A nanobody against the McjB C-terminal domain

A surface that mixes exposed hydrophobic groups with charged side chains poses a double problem: a binder must cover the former without stranding the latter away from water. The site considered here, on a microcin J25-processing protein McjB C-terminal domain-containing protein, spreads such a mixture across helices, strands and loops. All structures and outcomes are predictions, with no binding measurements behind them.

Target sequence: MFDRKTFLLFAEAFLYLGWARILLYFPFAKISPLLGRRSMETPEVHDPSDTKTMKHIRSAIHIASRHTFWESKCLVRAIAGMKMLEKRNLHSTLYLGTGKNKNGELIAHAWLRSGSIYITGAEMMKQFVVVEKFAKSAGTDS

Starting nanobody: QVQLQESGGGLVQPGGSLRLSCAASGTIHNYLLWGWYRQAPGKERELVASIFVFRPPKYAESVEGRFTISRDNVKNTLYLQMNSLKPEDTAMYYCRDVLWNSWGQGTQVTVSS

Co-folded model of the target and the binder:
């Protein structure tokens, strides 16, 4: 049996991945207010005491997304991460970007940052140009 | 699952107009990034126009000023208004939803010279 706190974090990630997947069946304009203030960013610094929690959330989403029976796209992971951070009063910025694949086809990517730590989607973010962002402030925007 | 169905293609004379439609099936839809592509015989498929939520549409240079992409959020339908059509616009036109990586089956546009 893994640590109880760690197991509950994975279970939470699993449930929020499902919740985020369901949200994507709704018009994006209707769900976008849940992501925060459009076209704004949160600070790129954070309280160092929060680093461990941020990294645990990152790991929990990464691991849980490999075990869902539904497709956990980059946007699904970013939304789940945003919600887990929000529950812990941690600010976040969700980025939406566009680019082109090797066949010249338009592609999109979503990634999530809290302070100086990227929670989801960081490994591919350099291939994309930011076209929109959402800032979820801690303690004042909820 | 999102299923896409294009319509509105046909035969038109140079200088004419057509309006393409792309209906997304289902009762609940997300429309983050949609686009129109075209493929002429013997050529690679090319992006013609795209629309990202909250941003102005983008167009290929070859169609700028002649084509207009739009969407109806109530009907969950993407449109492409094509004016001042030229023979080089002759192609199979495809609708694509980037979020779901879904393509329609295409609708043929033929501009007779």
């Amino acid at each position: 049996m893994f640590d109880r706190k760690t197991f509950l974090l994975f279970a939470e990630a699993f449930l929020y991945l499902g919740w985020a997947r369901i949200l994507l069946y709704f018009p994006f304009a209707k769900i976008s207010p849940l992501l925060g203030r459009r076209s704004m960013e949160t600070p790129e610094v954070h309280d160092p005491s929060d680093t461990k929690t941020m990294k645990h959330i990152r790991s929990a989403i990464h691991i849980a997304s490999r075990h869902t029976f539904w497709e956990s796209k980059c946007l699904v992971r970013a939304i789940a991460g945003m919600k887990m951070l929000e529950k812990r009063n941690l600010h976040s910025t969700l980025y939406l970007g566009t680019g082109k694949n090797k066949n010249g086809e338009l592609i999109a990517h979503a990634w999530l940052r809290s302070g100086s730590i990227y929670i989801t989607g960081a490994e591919m973010m350099k291939q994309f140009v930011v076209v929109e962002k959402f800032a979820k402030s801690a303690g004042t925007d909820s | 699952q999102v299923q896409l169905q294009e319509s509105g293609g046909g035969l038109v004379q140079p200088g004419g107009s057509l309006r393409l439609s792309c209906a997304a099936s289902g009762t609940i839809h997300n429309y983050l990034l949609w686009g129109w592509y075209r493929q002429a015989p013997g050529k690679e498929r090319e992006l013609v126009a795209s629309i990202f939520v909250f941003r102005p549409p983008k167009y290929a240079e070859s169609v700028e000023g002649r084509f207009t992409i739009s969407r109806d959020n109530v009907k969950n339908t993407l449109y492409l208004q094509m004016n001042s059509l030229k023979p080089e616009d002759t192609a199979m036109y495809y609708c694509r939803d980037v979020l779901w990586n879904s393509w329609g089956q295409g609708t043929q546009v033929t501009v007779s010279s």

Numbering is sequential along each chain and follows no antibody scheme. Each design is made from the current lead, initially the starting nanobody, and compared with it.

The first design makes F52W in CDR2, where the phenylalanine rests against target strand residues L96, V131 and E132. It scores below the current lead. No reliable binding geometry emerges, but the larger indole may fit this surface poorly.

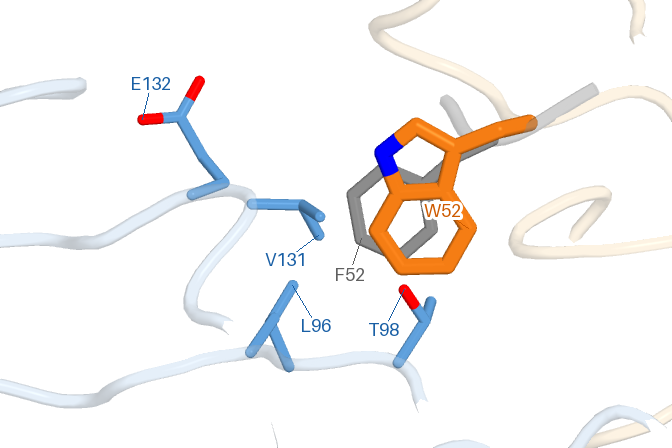
F52W beside target L96, V131 and E132, with the old side chain gray, the new one orange and the target's residues blue. Each close-up shows one of several predicted models, with close polar atoms joined by dashes; only those that persist from model to model count as bonds in the text.

N30E/Y31A changes CDR1, where the asparagine hydrogen-bonds to the backbone of target F26 and touches F28, and the tyrosine covers target P27. The predicted effect is negative. The new contacts are uncertain; glutamate brings a charge to a hydrophobic patch, and alanine lacks a ring, so either might contribute.

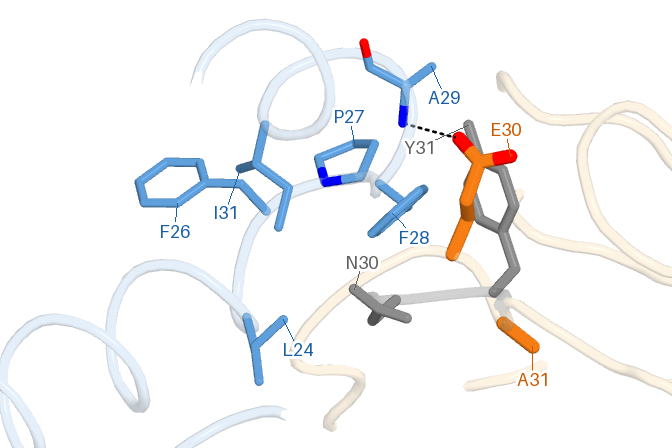
N30E/Y31A near target F26, P27 and F28.

H29Y/V98F replaces a CDR1 histidine, paired backbone to backbone with target Y25, and a CDR3 valine lying against target I107. The design scores far below the current lead and has no dependable pose. Since tyrosine could keep a backbone bond, crowding by phenylalanine is a plausible but unproven cause.

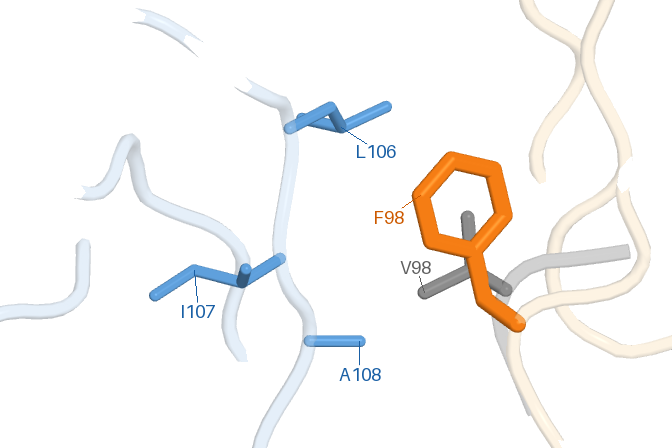
V98F beside target L106, I107 and A108.

In L32M/L99D, the CDR1 leucine being replaced contacts target F28, while the CDR3 leucine only grazes target K73 and L75. The predicted effect is strongly negative, and the complex is unresolved. Aspartate near lysine looks attractive, but desolvating it may cost more than pairing returns; methionine may also fit less well.

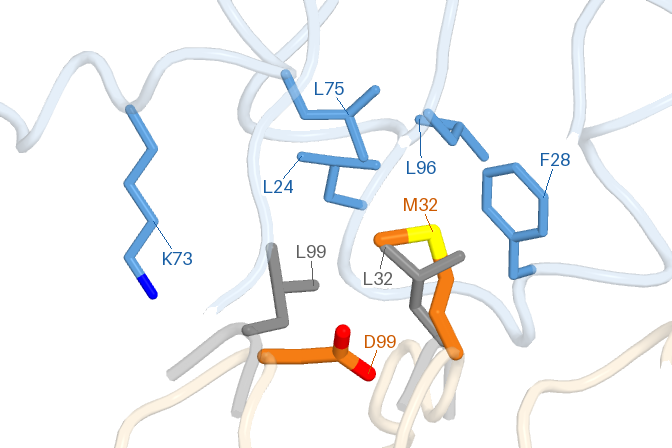
L32M/L99D with target F28, K73 and L75.

R55A/L99T alters that same CDR3 leucine and a CDR2 arginine that brushes target V131. This design scores below the current lead. It cannot be placed with confidence, and such faint original contacts do not explain the loss.

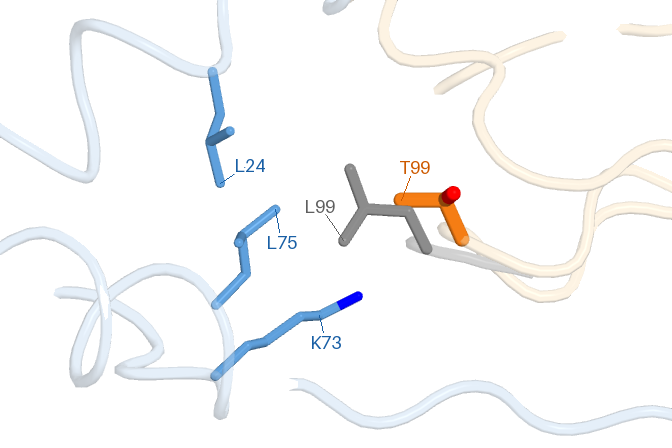
L99T near target L24, K73 and L75.

L32Q/L33F exchanges adjacent CDR1 leucines that meet target F28 and L106, respectively. The result falls far below the current lead. With no trustworthy pose, a polar amide in a hydrophobic contact and an oversized ring both remain possible causes.

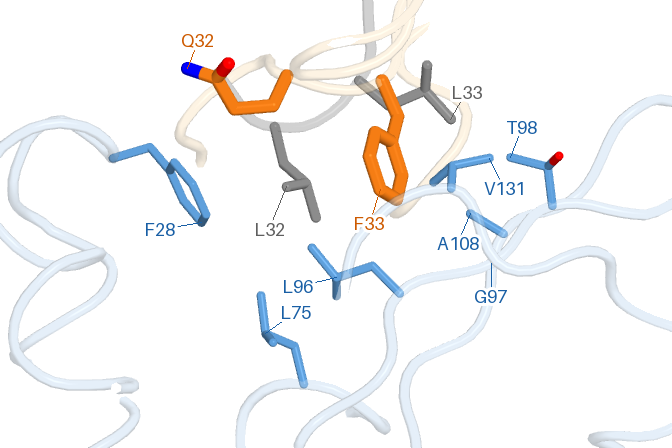
L32Q/L33F among target F28, L96 and A108.

F54R/R55H changes the CDR2 arginine near target V131 and the phenylalanine that spans target F28, S32, R38 and F134. The predicted effect is large and negative. No clear arrangement is found; trading aromatic packing for a positive charge near target R38 is probably costly, though the histidine may contribute.

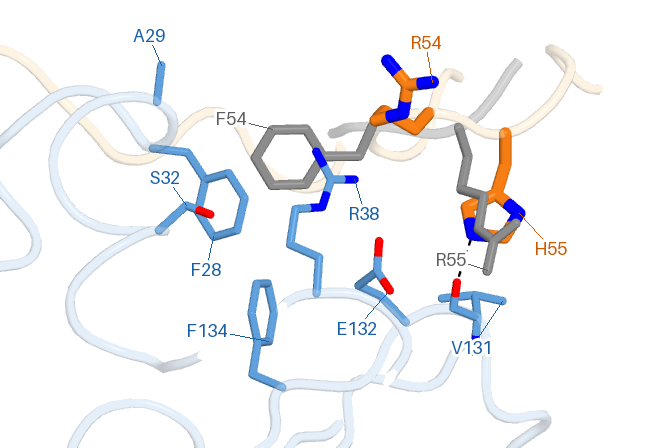
F54R/R55H with target F28, R38, V131 and F134.

F52I/F54L makes both CDR2 rings aliphatic, one facing the target's strands and the other its F28 and F134. It scores below the current lead, without a settled pose. Hydrophobicity alone seems insufficient, and at least one position may need the breadth of a flat ring.

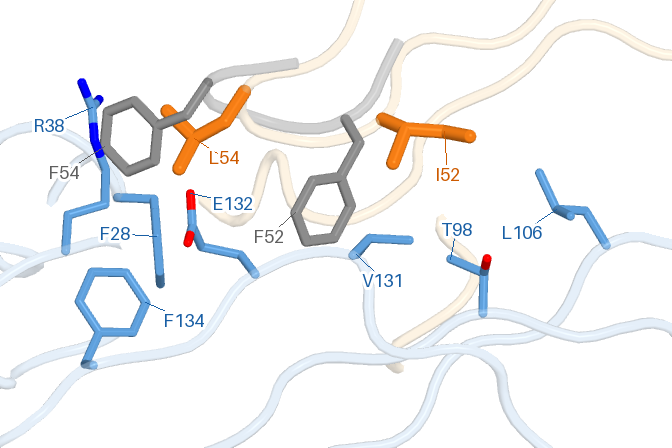
F52I/F54L near target F28, V131 and F134.

I28T/L99G shrinks a CDR1 isoleucine lying on target Y25 and F26, along with the leucine near target K73. The predicted effect is negative. Threonine only skims target Y25, and glycine target K73. Binder W100 loses target L24 and K73, while binder W103 gains target E105. Thinner packing around the helix may account for the decline.

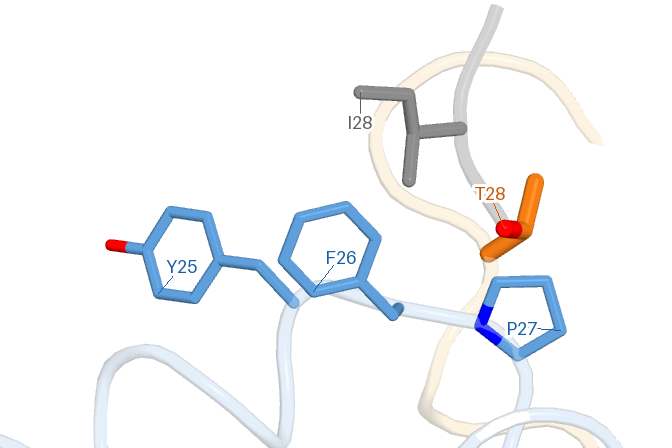
I28T beside target Y25, F26 and P27, with the old binder laid onto the new pose.

I28E/F52K puts charges in place of the isoleucine on target Y25 and F26 and the ring on target L96, V131 and E132. The design scores far below the current lead. Its geometry is uncertain, but any attraction between lysine and target E132 apparently fails to repay the lost nonpolar contact.

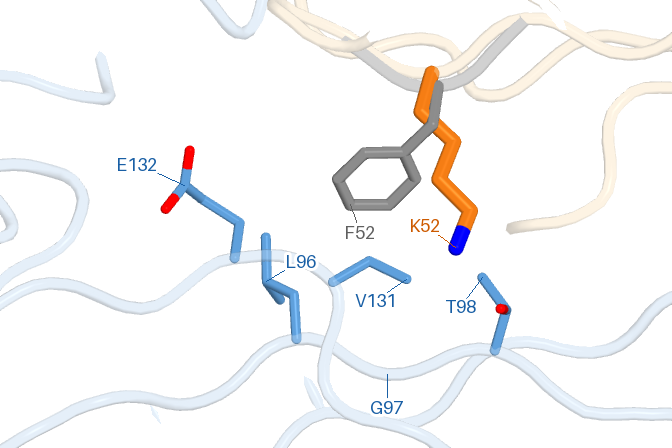
F52K near target L96, V131 and E132, with the variant laid onto the earlier design's pose.

N30L/L32F replaces two CDR1 residues that touch target F28, the asparagine also bonding to the backbone of target F26. It scores far below the current lead, and its contacts cannot be established. The added ring may crowd target F28, or branched leucine may fit position 30 poorly.

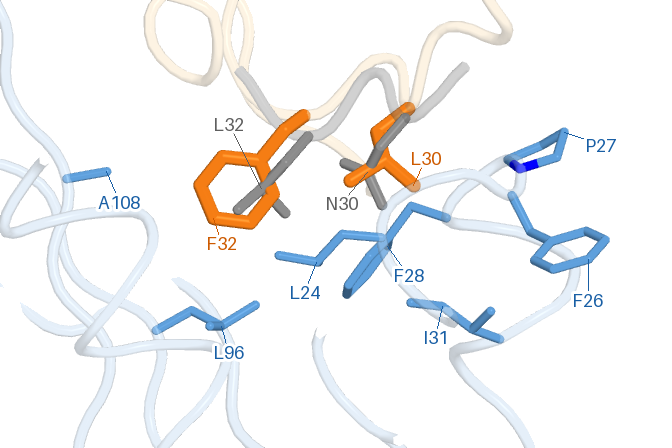
N30L/L32F near target F26, F28, I31 and L96.

F54N alone replaces the ring touching target F28, S32, R38 and F134. The predicted effect is strongly negative, and no convincing complex forms in the model. This isolates the importance of binder position 54, where a small amide presumably cannot bridge the target's aromatic groups.

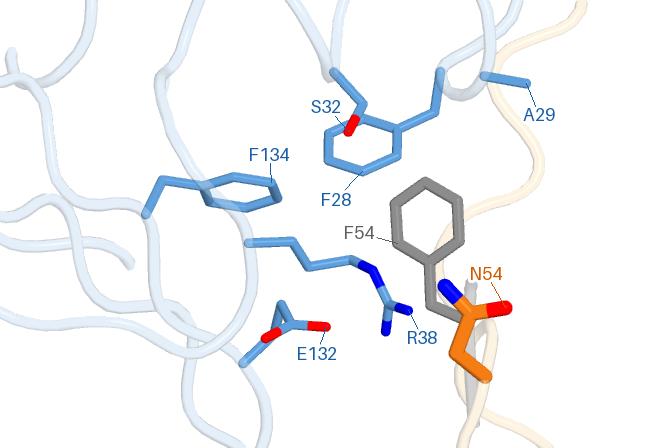
F54N among target F28, S32, R38 and F134.

Y31H exchanges the CDR1 tyrosine resting on target P27. It scores above the current lead and takes its place. Histidine makes no persistent target contact, but binder H29 now meets target P27; binder F52 and F54 lose target E132 and F134, respectively. The loop may settle more comfortably, although the contacts do not clearly explain the gain.

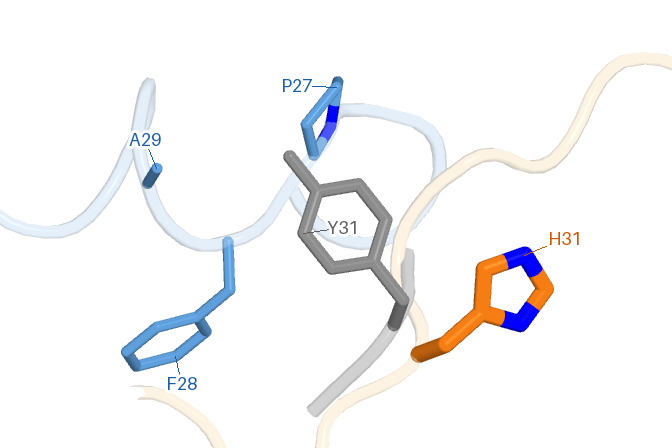
Y31H near target P27, F28 and A29.

T27W/S50A changes a CDR1 threonine and a CDR2 serine that lightly touch target Y25 and L106, respectively. The predicted effect is positive, and both substitutions are carried forward. Their own contacts stay slight. Binder F54 regains target F134 but loses S32, binder W100 gains target Y25, binder V98 loses target L106, and binder K58 approaches the like charge of target K100. The benefit may be indirect and cannot be assigned to either substitution.

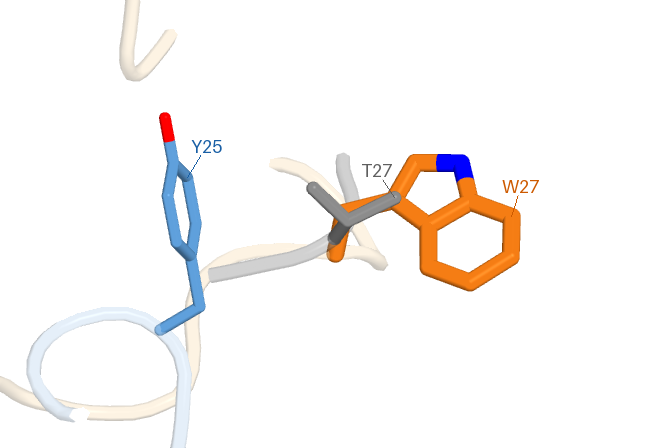
T27W beside target Y25.

F52H/F54M replaces the CDR2 rings, the first now against target L96, T98 and V131, the second against target F28, R38, E132 and F134. The design scores far below the current lead, with no reliable placement. Histidine is more polar than phenylalanine and methionine lacks its flat face, so either could weaken the packing.

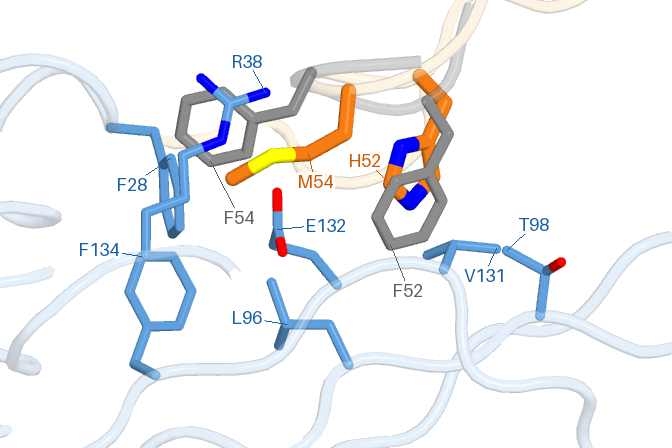
F52H/F54M among target F28, L96, V131 and F134.

N30M/V53I changes the CDR1 asparagine bonded to the backbone of target F26 and a CDR2 valine, both of which touch target F28. The predicted effect is positive, and this becomes the current lead. Methionine gives up the hydrogen bond but lies against target L24, F28 and I31, while isoleucine keeps target F28. Binder H29 gains target F26, and binder W100 trades target Y25 for K73. Broader hydrophobic coverage probably outweighs the lost bond, though neither substitution is tested alone.

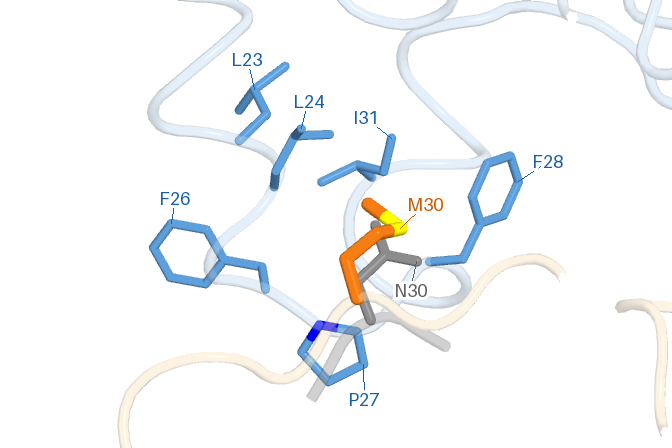
N30M with target L24, F26, F28 and I31.

V98F/L99D alters the CDR3 valine on target I107 and the neighboring leucine, which now rests against target K73 and hydrogen-bonds to it through its own backbone. The predicted effect is strongly negative, and the pose is undetermined. Each substitution also appears in an earlier design that scores far below its lead, so excess bulk and a buried charge both remain suspects.

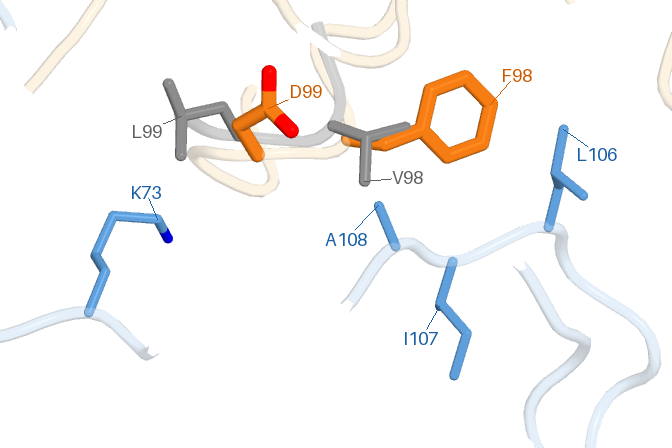
V98F/L99D near target K73, L106 and I107.

The best design overall carries T27W/N30M/Y31H/S50A/V53I. It scores far above the starting nanobody, and its interface is predicted with moderate confidence.

Final nanobody: QVQLQESGGGLVQPGGSLRLSCAASGWIHMHLLWGWYRQAPGKERELVAAIFIFRPPKYAESVEGRFTISRDNVKNTLYLQMNSLKPEDTAMYYCRDVLWNSWGQGTQVTVSS

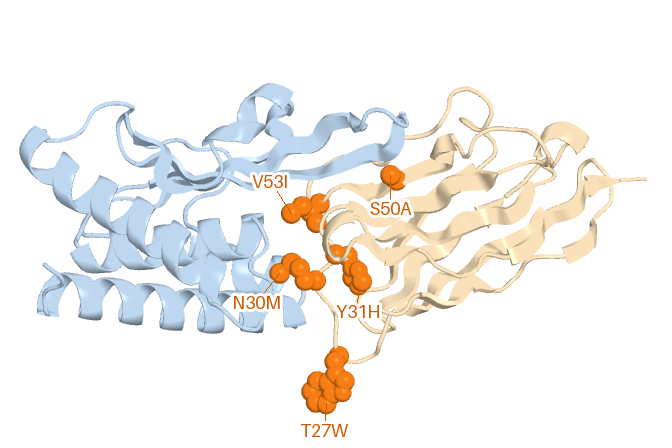
The final complex, with the target pale blue, the binder pale orange and the side chains that differ from the start shown as orange spheres.

The predictions favor a binder that covers this target's hydrophobic surface with side chains of closely matched size. Binder F52 lies across the strands at target G97, T98 and V131, and binder F54 bridges target F28 and F134; both positions appear to want phenylalanine. Around target F28, flexible methionine at binder position 30 is favored together with isoleucine at 53. Binder W27, I28 and H29 cover target Y25 to P27, with the tryptophan favored alongside alanine at binder position 50, and histidine is preferred to tyrosine at 31. Aliphatic residues seem best kept at binder positions 32, 33, 98 and 99, which meet target L96, L106, I107 and K73. Binder Y37 bonds to the backbone of target L106 and binder W100 covers target R21, L24 and K73, although neither is varied here. The predictions disfavor enlarging binder F52 or making F54 small and polar. Less certainly, because the evidence comes from paired substitutions, they also disfavor new charges in the nonpolar contacts and aromatic bulk at binder positions 32, 33 and 98.